# Shaping a nanobody against a DUF4777 protein

The target is a small DUF4777 domain-containing protein from Enterobacteriaceae, and the sequence used here may be a single domain of it. The nanobody's site spans several strands, their connecting loops and one side of a helix.

Target sequence: MYAFNTTAYGTTFTVTVGQNGIVISQGLDAVFGRTIDEFVSHFAKNFDRPIDEVRKELSQLIAELRKVTN

Starting nanobody: EVQLVESGGGLVQPGGSLRLSCAASGFTLSDYDMGWFRQAPGQEREFVAAIWEERGATDYSDSAEGRFTISRDNAKNTVYLQMNSLKPEDTGVYFCARQYDISQPSFQTVWGQGTQVTVSS

Predicted structure:
């Protein structure tokens, strides 16, 4: 299990990476995803952002997640 | 109406055990990813455990691994957190959480009201 903070849209989120999925949380929001793509889609929906914009904003996070999820 | 109700918290001595329950109503619990979070006073909610919708795989925080077990009982529509070898640092309010339903207009995480766990001698 790996946990760290990341910043997106000026807000700090806690990211937890498990063997089977990713959980990101901030305040009363928690986003669950079993794959990086599923997580990004759930993040975009939860925060009402276009998915292409989210992939760009989270590009460093996505790169880090790919290193630790496989 | 979608609702989660936590129970099973209490005062326990270090080294003790508690089993928390999260009863779900208004939805089929096994169709969603579920989790437990905890919150000490003055801190943000901290991830504890997740049970994933597909196959019921589980993940734990570093602090919970080896001591806590998340499980579910589909017949009772309930998620559990078995907590063993409890420590004072486990003290806090424990919340059950459901992943939002991406197919619905409301996409916020569903939380229960929380149940207090206090580990003190």
């Amino acid at each position: 299990m790996y946990a760290f903070n990341t910043t997106a849209y000026g807000t700090t989120f806690t990211v937890t990476v498990g063997q089977n999925g990713i959980v990101i949380s901030q305040g009363l929001d928690a986003v669950f995803g079993r794959t990086i793509d599923e997580f990004v889609s759930h993040f975009a929906k939860n925060f009402d952002r276009p998915i292409d914009e989210v992939r760009k904003e989270l590009s460093q996070l996505i790169a880090e997640l790919r290193k630790v999820t496989n | 109406e979608v609702q989660l109700v936590e129970s099973g918290g209490g005062l326990v001595q270090p080294g003790g055990s508690l089993r928390l329950s999260c009863a779900a109503s208004g939805f089929t619990l096994s169709d969603y990813d579920m989790g437990w979070f905890r919150q000490a006073p003055g801190q943000e909610r901290e991830f504890v455990a997740a049970i994933w919708e597909e196959r019921g795989a589980t993940d734990y925080s570093d602090s919970a691994e080896g001591r806590f077990t998340i499980s579910r009982d589909n017949a009772k529509n309930t998620v559990y957190l078995q907590m063993n070898s409890l420590k004072p640092e486990d003290t806090g309010v424990y919340f059950c959480a459901r992943q939002y339903d991406i197919s619905q207009p409301s996409f916020q995480t569903v939380w229960g009201q929380g149940t207090q766990v206090t580990v003190s001698s």

All structures and binding outcomes here come from computation rather than measurement. Residues are numbered sequentially along each chain, without an antibody numbering scheme. Each candidate is made from, and compared with, the best design so far, called the baseline.

## CDR3 and the target's helix

The binder's Phe107 rests against the target's Lys45 and Asn46, while its Thr109 hydrogen-bonds to the backbone of target Ala30. Would F107Y with T109L compromise the binder's hold?

Unlikely; the predicted hold stays about the same, and the baseline stands. Tyr107 finds no lasting contact, and Leu109 lies against target Ala30 and Phe32. The added packing may offset the lost contacts.

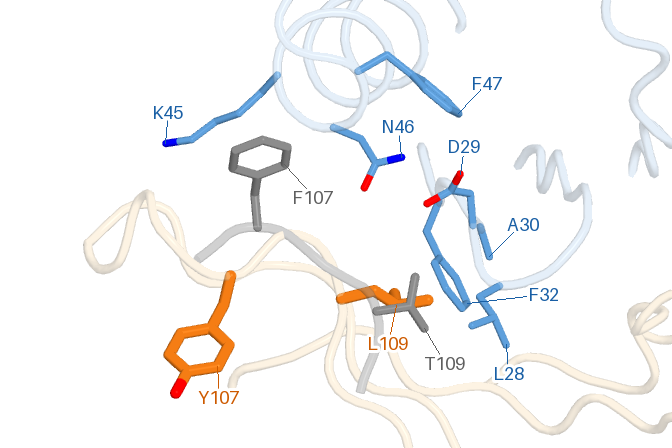
F107Y and T109L near target Ala30, Phe32, Lys45 and Asn46, with old side chains gray, new ones orange and target residues blue. Each close-up shows one of several predicted models, with close polar atoms joined by dashes; the text counts only contacts that most of the models share.

The binder's Ile102 makes a backbone hydrogen bond to target Lys45, which Phe107 also touches. Does I102P with F107Y tend to improve or spoil binding?

It tends to improve predicted binding, and this candidate becomes the baseline. Pro102 only grazes target Lys45, while Tyr107 meets Lys45 and Asn46 as phenylalanine does. These contacts do not explain the gain.

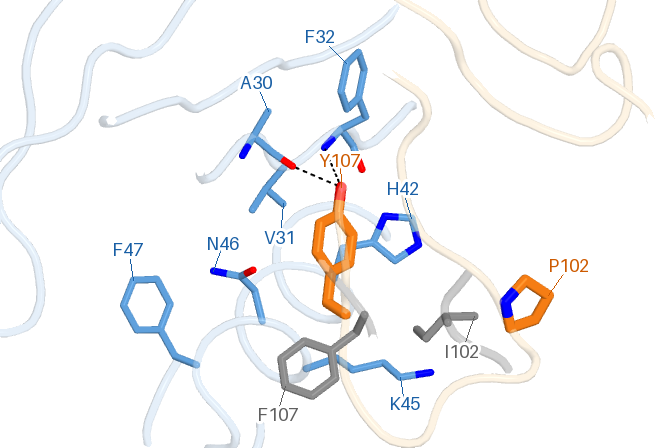
I102P and F107Y near target Phe32, His42, Lys45 and Asn46.

Y107F removes the hydroxyl from the binder's Tyr107, which leans on target Lys45 and Asn46. Is binding up, down or flat?

Flat, by prediction, so Tyr107 stays. Phe107 has no steady partner, while the binder's Phe37 and Asp59 pick up target Val23 and Met1, respectively. The hydroxyl seems dispensable, which points to Pro102 as the helpful edit in this background.

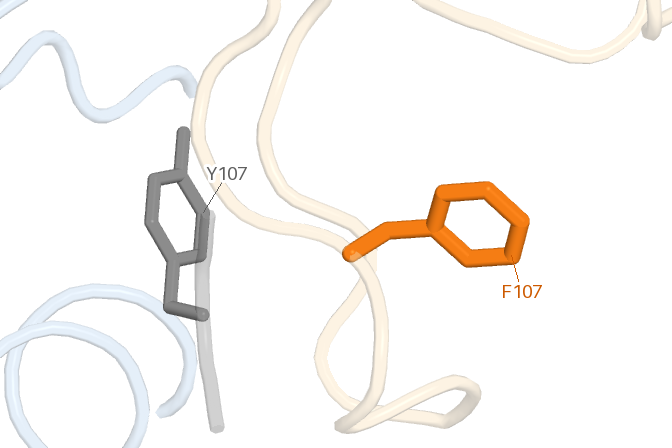
Y107F with the old binder laid onto the new pose, and no target residue near enough to draw.

## CDR2, CDR3 and the target's strands and loops

The binder's Arg55, in CDR2, has no consistent contact with the target. How does R55D affect recognition?

Predicted recognition improves, and Asp55 joins the baseline. It forms a salt bridge with target Arg34, while the binder's Glu53 loses its own. Binder Phe37 and Asp62 also gain contact with target Val23 and Met1, respectively. Swapping a positive charge for a negative one near Arg34 probably turns repulsion into attraction.

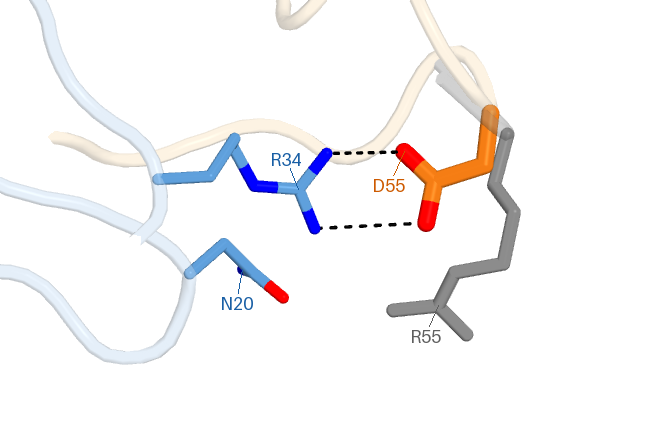
R55D beside target Asn20 and Arg34.

The binder's Trp52 covers target Asn20, Gly21, Val23 and Phe32 through Arg34. Its Tyr107 now touches target Asn46 and hydrogen-bonds to the Ala30 backbone. Would W52T with Y107K loosen the hold?

Yes, the modelled hold is far weaker, and the candidate is dropped. No reliable bound arrangement emerges. Threonine probably cannot cover the surface that tryptophan does, although the lysine may share responsibility.

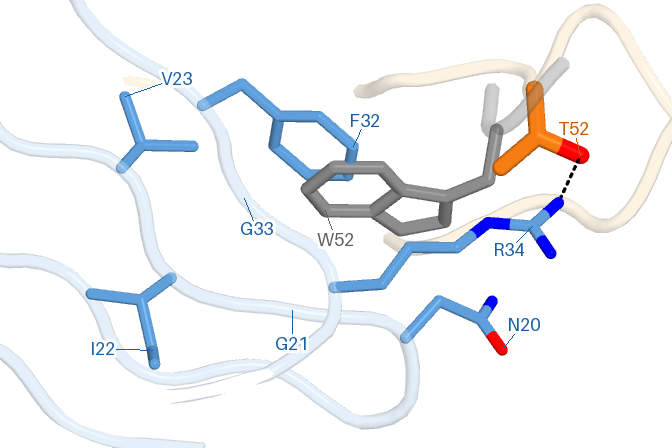
W52T among target Asn20, Gly21, Val23, Phe32 and Arg34.

The binder's Asp59 touches target Gly18 and hydrogen-bonds to Asn20 and the backbone from Gln19 to Gly21. Its Tyr100 lies against target His42 and Lys45. Does D59Q with Y100W help or spoil binding?

It tends to spoil predicted binding, so neither edit is kept. Gln59 retains only the Gly18 contact and the Gly21 bond, Trp100 keeps tyrosine's partners, and binder Phe37 loses target Val23. Either new side chain could be the poorer fit.

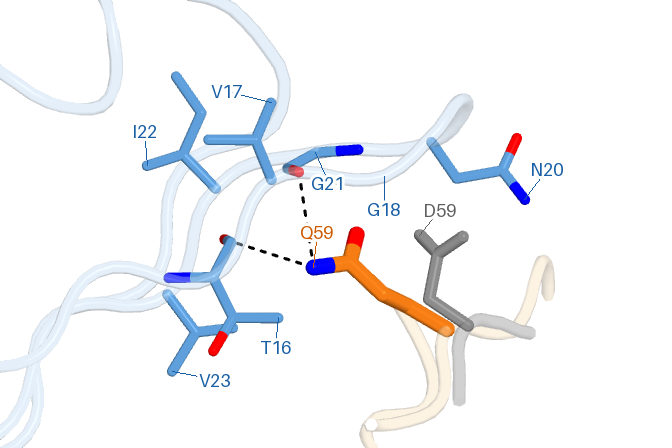
D59Q near target Thr16, Gly18, Asn20 and Gly21.

In CDR3, Gln99 sits on target Phe32 and hydrogen-bonds to target His42, while Tyr100 touches target His42 and Lys45. Up, down or flat after Q99L with Y100R?

Far down in the prediction, leaving the baseline unchanged. The candidate cannot be placed on the target with confidence. Leucine cannot make glutamine's side-chain hydrogen bond, and arginine brings positive charge near Lys45, so both may contribute.

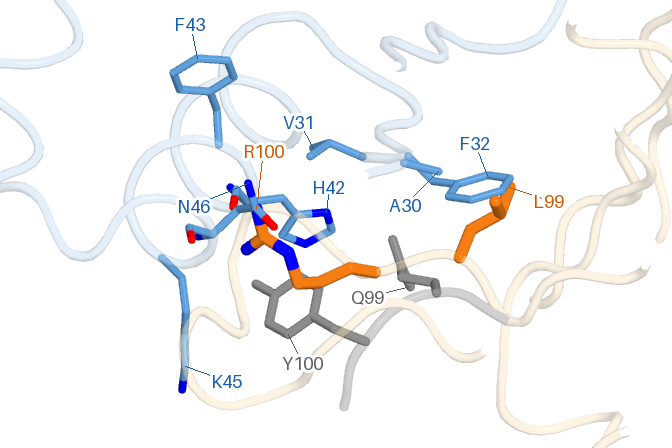
Q99L and Y100R laid onto the earlier design's pose, near target Phe32, His42 and Lys45.

The binder's Asp59 still hydrogen-bonds to the target's turn from Gln19 to Gly21. What does D59L alone do to recognition?

Computed recognition improves, and Leu59 is carried forward. It gives up those bonds and settles against target Thr16 and Ile22, while binder Asp33 and Phe37 lose contact with target Phe32 and Val23, respectively. Nonpolar packing on the strands may be worth more than polar bonds that require stripping water from a charged group.

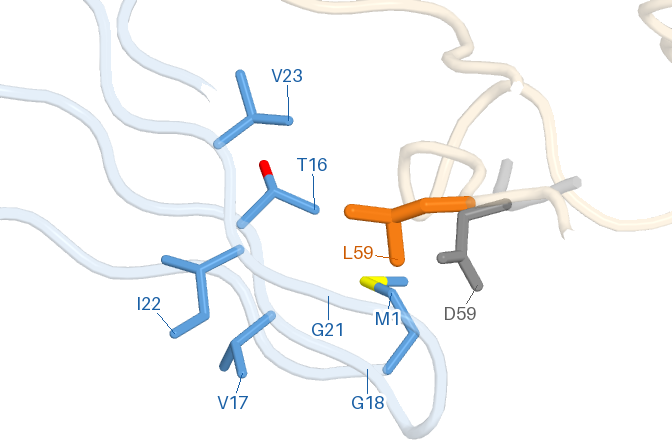
D59L near target Thr16, Gly18, Gly21 and Ile22.

## The three CDRs around target Phe32 and His42

The binder's Met34, in CDR1, only brushes target Phe32. Would M34T compromise the hold?

Probably not; the predicted hold is about the same, and the baseline keeps methionine. Thr34 is just as peripheral. Binder Asp33 regains target Phe32 but nears the like-charged Glu38, and binder Leu59 and Gln104 lose contact with target Ile22 and Lys45, respectively. Binder position 34 seems to contribute little directly.

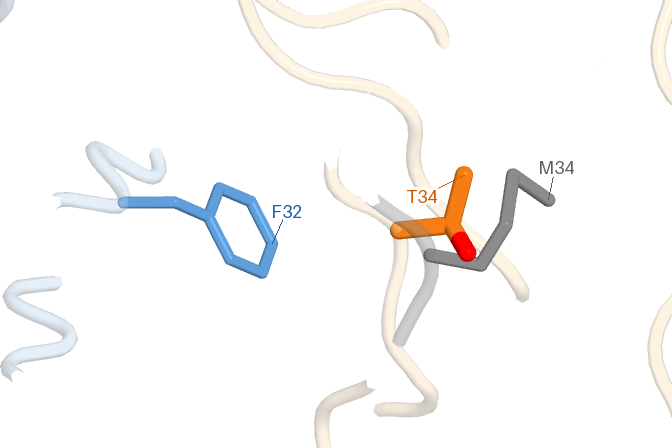
M34T beside target Phe32.

In the current baseline, binder Pro102 makes a backbone hydrogen bond to target Lys45. Does P102I tend to improve or spoil binding?

It seems to do neither in the prediction, so proline stays. Ile102 packs against Lys45 in place of that bond, and binder Asp33 gains target Phe32. The exchange looks even, suggesting that any advantage of proline depends on the surrounding sequence.

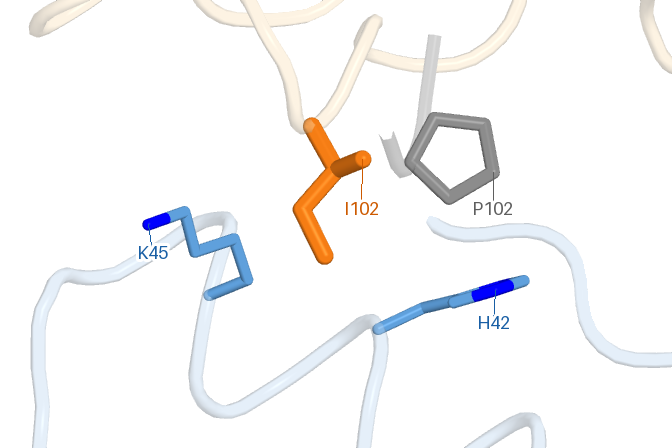
P102I beside target His42 and Lys45.

In CDR2, Trp52 lies over target Gly21, Gly33 and Arg34, and Ala57 touches target Asn20. Does binding rise, fall or stay level after W52Q with A57S?

Predicted binding falls steeply, and both edits are discarded. No dependable complex is modelled. Glycines leave backbone exposed for a broad, flat ring to cover, which glutamine probably does poorly, though serine's effect is not separated here.

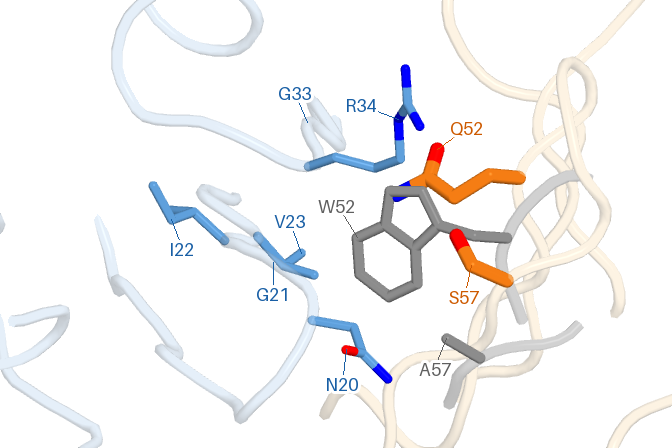
W52Q and A57S near target Asn20, Gly21, Gly33 and Arg34.

W52R changes only the binder's tryptophan over target Gly21, Gly33 and Arg34. How well does this candidate recognise the target?

Predicted recognition suffers badly, so Trp52 remains. Again there is no trustworthy placement, and this time a single edit is responsible. Arginine is large, but it probably fails to replace the aromatic surface and may be repelled by target Arg34.

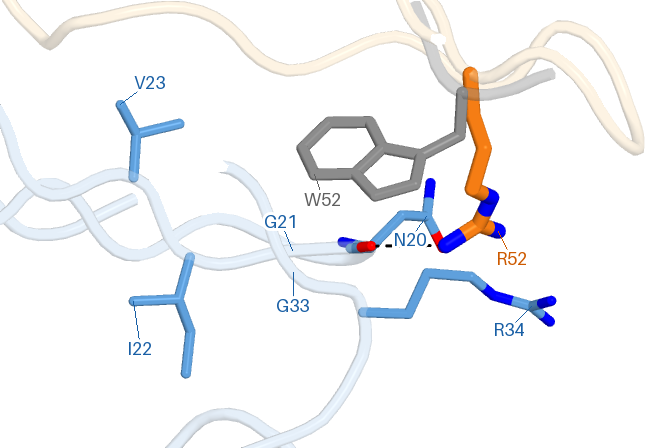
W52R among target Gly21, Val23, Gly33 and Arg34.

The binder's Ala57 touches target Asn20. Its Gln99 rests on target Phe32 and hydrogen-bonds to that residue's backbone and to target His42. Would A57Q with Q99Y weaken the hold?

Yes, the predicted hold weakens greatly, and the baseline stands. Yet Gln57 adds a hydrogen bond to Asn20, and Tyr99 keeps glutamine's partners while also reaching target Val31. The contacts do not account for the loss, though either larger side chain might strain the fit.

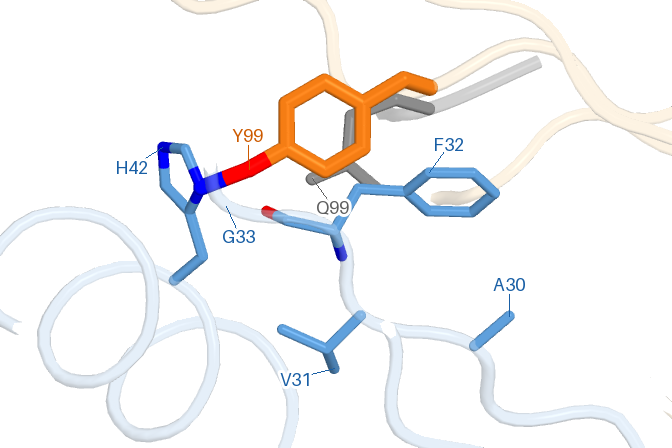
Q99Y near target Val31, Phe32 and His42.

The binder's Asp33 scarcely reaches target Phe32, while its Leu59 nestles against target Thr16 and Ile22. Does D33F with L59Y improve or harm binding?

It is predicted to harm it severely, and the candidate is set aside. With no convincing bound structure, there are no new contacts to read. One or both aromatic rings may be too bulky for the space available.

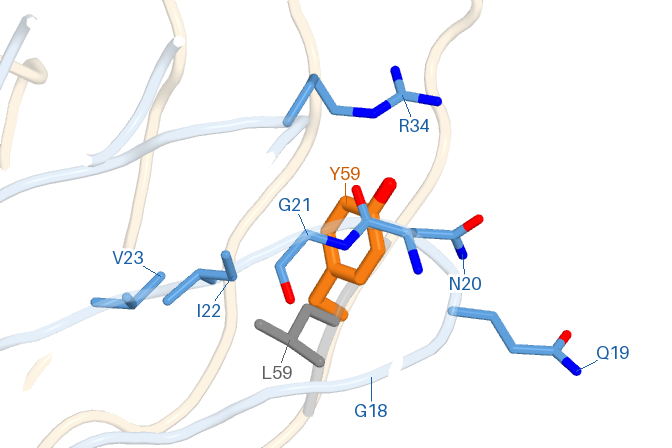
L59Y laid onto the earlier design's pose, near target Gly18, Asn20 and Ile22.

## The helix face and the neighbouring strands

The binder's Tyr100 leans on target His42 and Lys45, and its Pro102 bonds to Lys45 through the backbone. Is binding up, down or flat after Y100G with P102I?

Up, as computed, making this the baseline. Gly100 hardly meets the target, but Ile102 spreads across target Ser41, His42 and Lys45. Binder Asp33 and Phe37 gain target Phe32 and Ser25, respectively, although binder Glu54 approaches the like-charged target Glu38. Since P102I alone is neutral, the gain seems to need Y100G, which may give isoleucine room to settle on the helix.

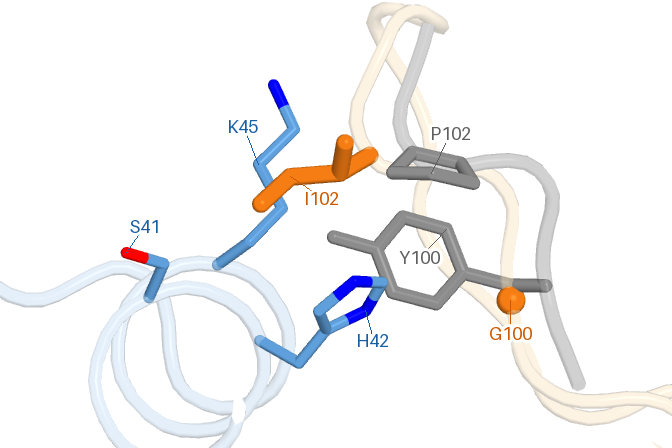
Y100G and P102I beside target Ser41, His42 and Lys45.

The binder's Leu59 contacts target Thr16 and Ile22, and its Gln99 packs and hydrogen-bonds with target Phe32 and His42. What is the effect of L59D with Q99E on recognition?

Modelled recognition suffers, and neither edit is kept. Asp59 restores the hydrogen bonds around target Asn20, while Glu99 retains only packing against Phe32. Binder Ile102 trades target Ser41 for a backbone bond to Lys45. Aspartate already ranks below leucine at position 59, and glutamate lacks glutamine's hydrogen-bond donor, so both edits plausibly cost something.

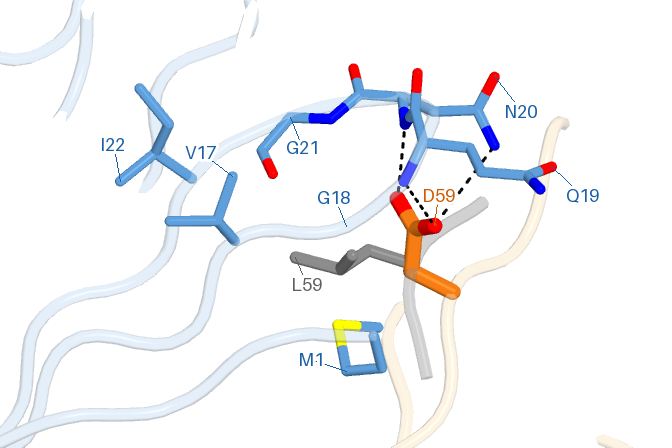
L59D near target Met1, Gly18, Gln19, Asn20 and Gly21.

The binder's Gln99 links target Phe32 and His42, and its Ile102 covers target Ser41, His42 and Lys45. Would Q99L with I102D compromise the hold?

Yes, the expected hold is far weaker, and the baseline stays. Leu99 touches only Phe32, while Asp102 meets His42 and makes a backbone bond to Lys45. Among other shifts, binder Phe37 and Trp52 lose target Ser25 and Val23, respectively. Losing glutamine's hydrogen bonds, isoleucine's nonpolar surface or both is the likely cause.

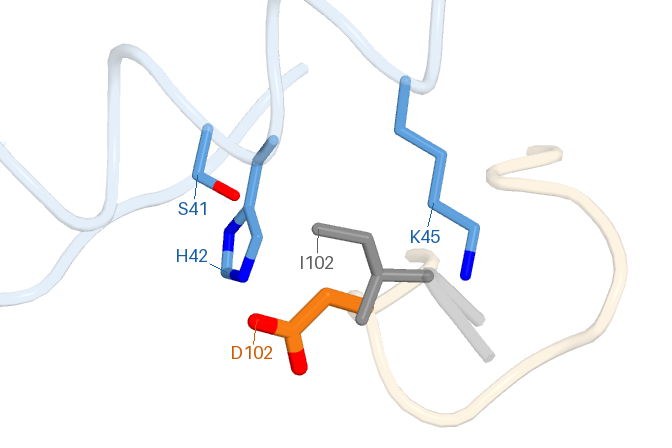
I102D beside target Ser41, His42 and Lys45.

## The whole interface

The best design carries R55D, D59L, Y100G and F107Y, with position 102 back at its starting isoleucine. It ranks far above the start, and its interface is predicted with confidence.

Its sequence: EVQLVESGGGLVQPGGSLRLSCAASGFTLSDYDMGWFRQAPGQEREFVAAIWEEDGATLYSDSAEGRFTISRDNAKNTVYLQMNSLKPEDTGVYFCARQGDISQPSYQTVWGQGTQVTVSS

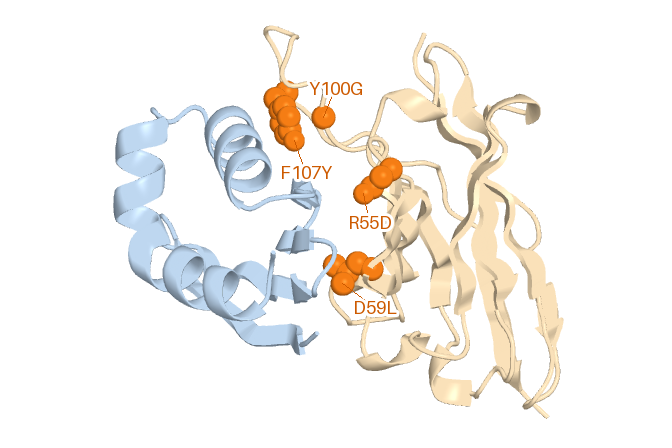
The final complex, with the target pale blue, the binder pale orange and side chains that differ from the start as orange spheres.

The predictions favor a binder with tryptophan at position 52, spread over target Gly21, Val23, Gly33 and Arg34. They also favor glutamine at 99, hydrogen-bonded to the target's Phe32 backbone and His42, although its replacements are all tested alongside other edits. Around these, they prefer an acidic residue at 55 facing target Arg34, leucine at 59 on target Thr16 and Ile22, and glycine at 100 paired with isoleucine at 102 against the helix. The framework's Phe37, Phe47 and Trp111 add aromatic packing on the strands but are never varied.

Binder position 107 accepts phenylalanine or tyrosine, and 34 accepts methionine or threonine. The predictions argue against replacing Trp52 or Gln99 and against positive charge near target Arg34. Less certainly, they disfavor aromatic bulk at binder positions 33 and 59 together and an acid at 102. Extra hydrogen bonds alone are no assurance of better predicted binding.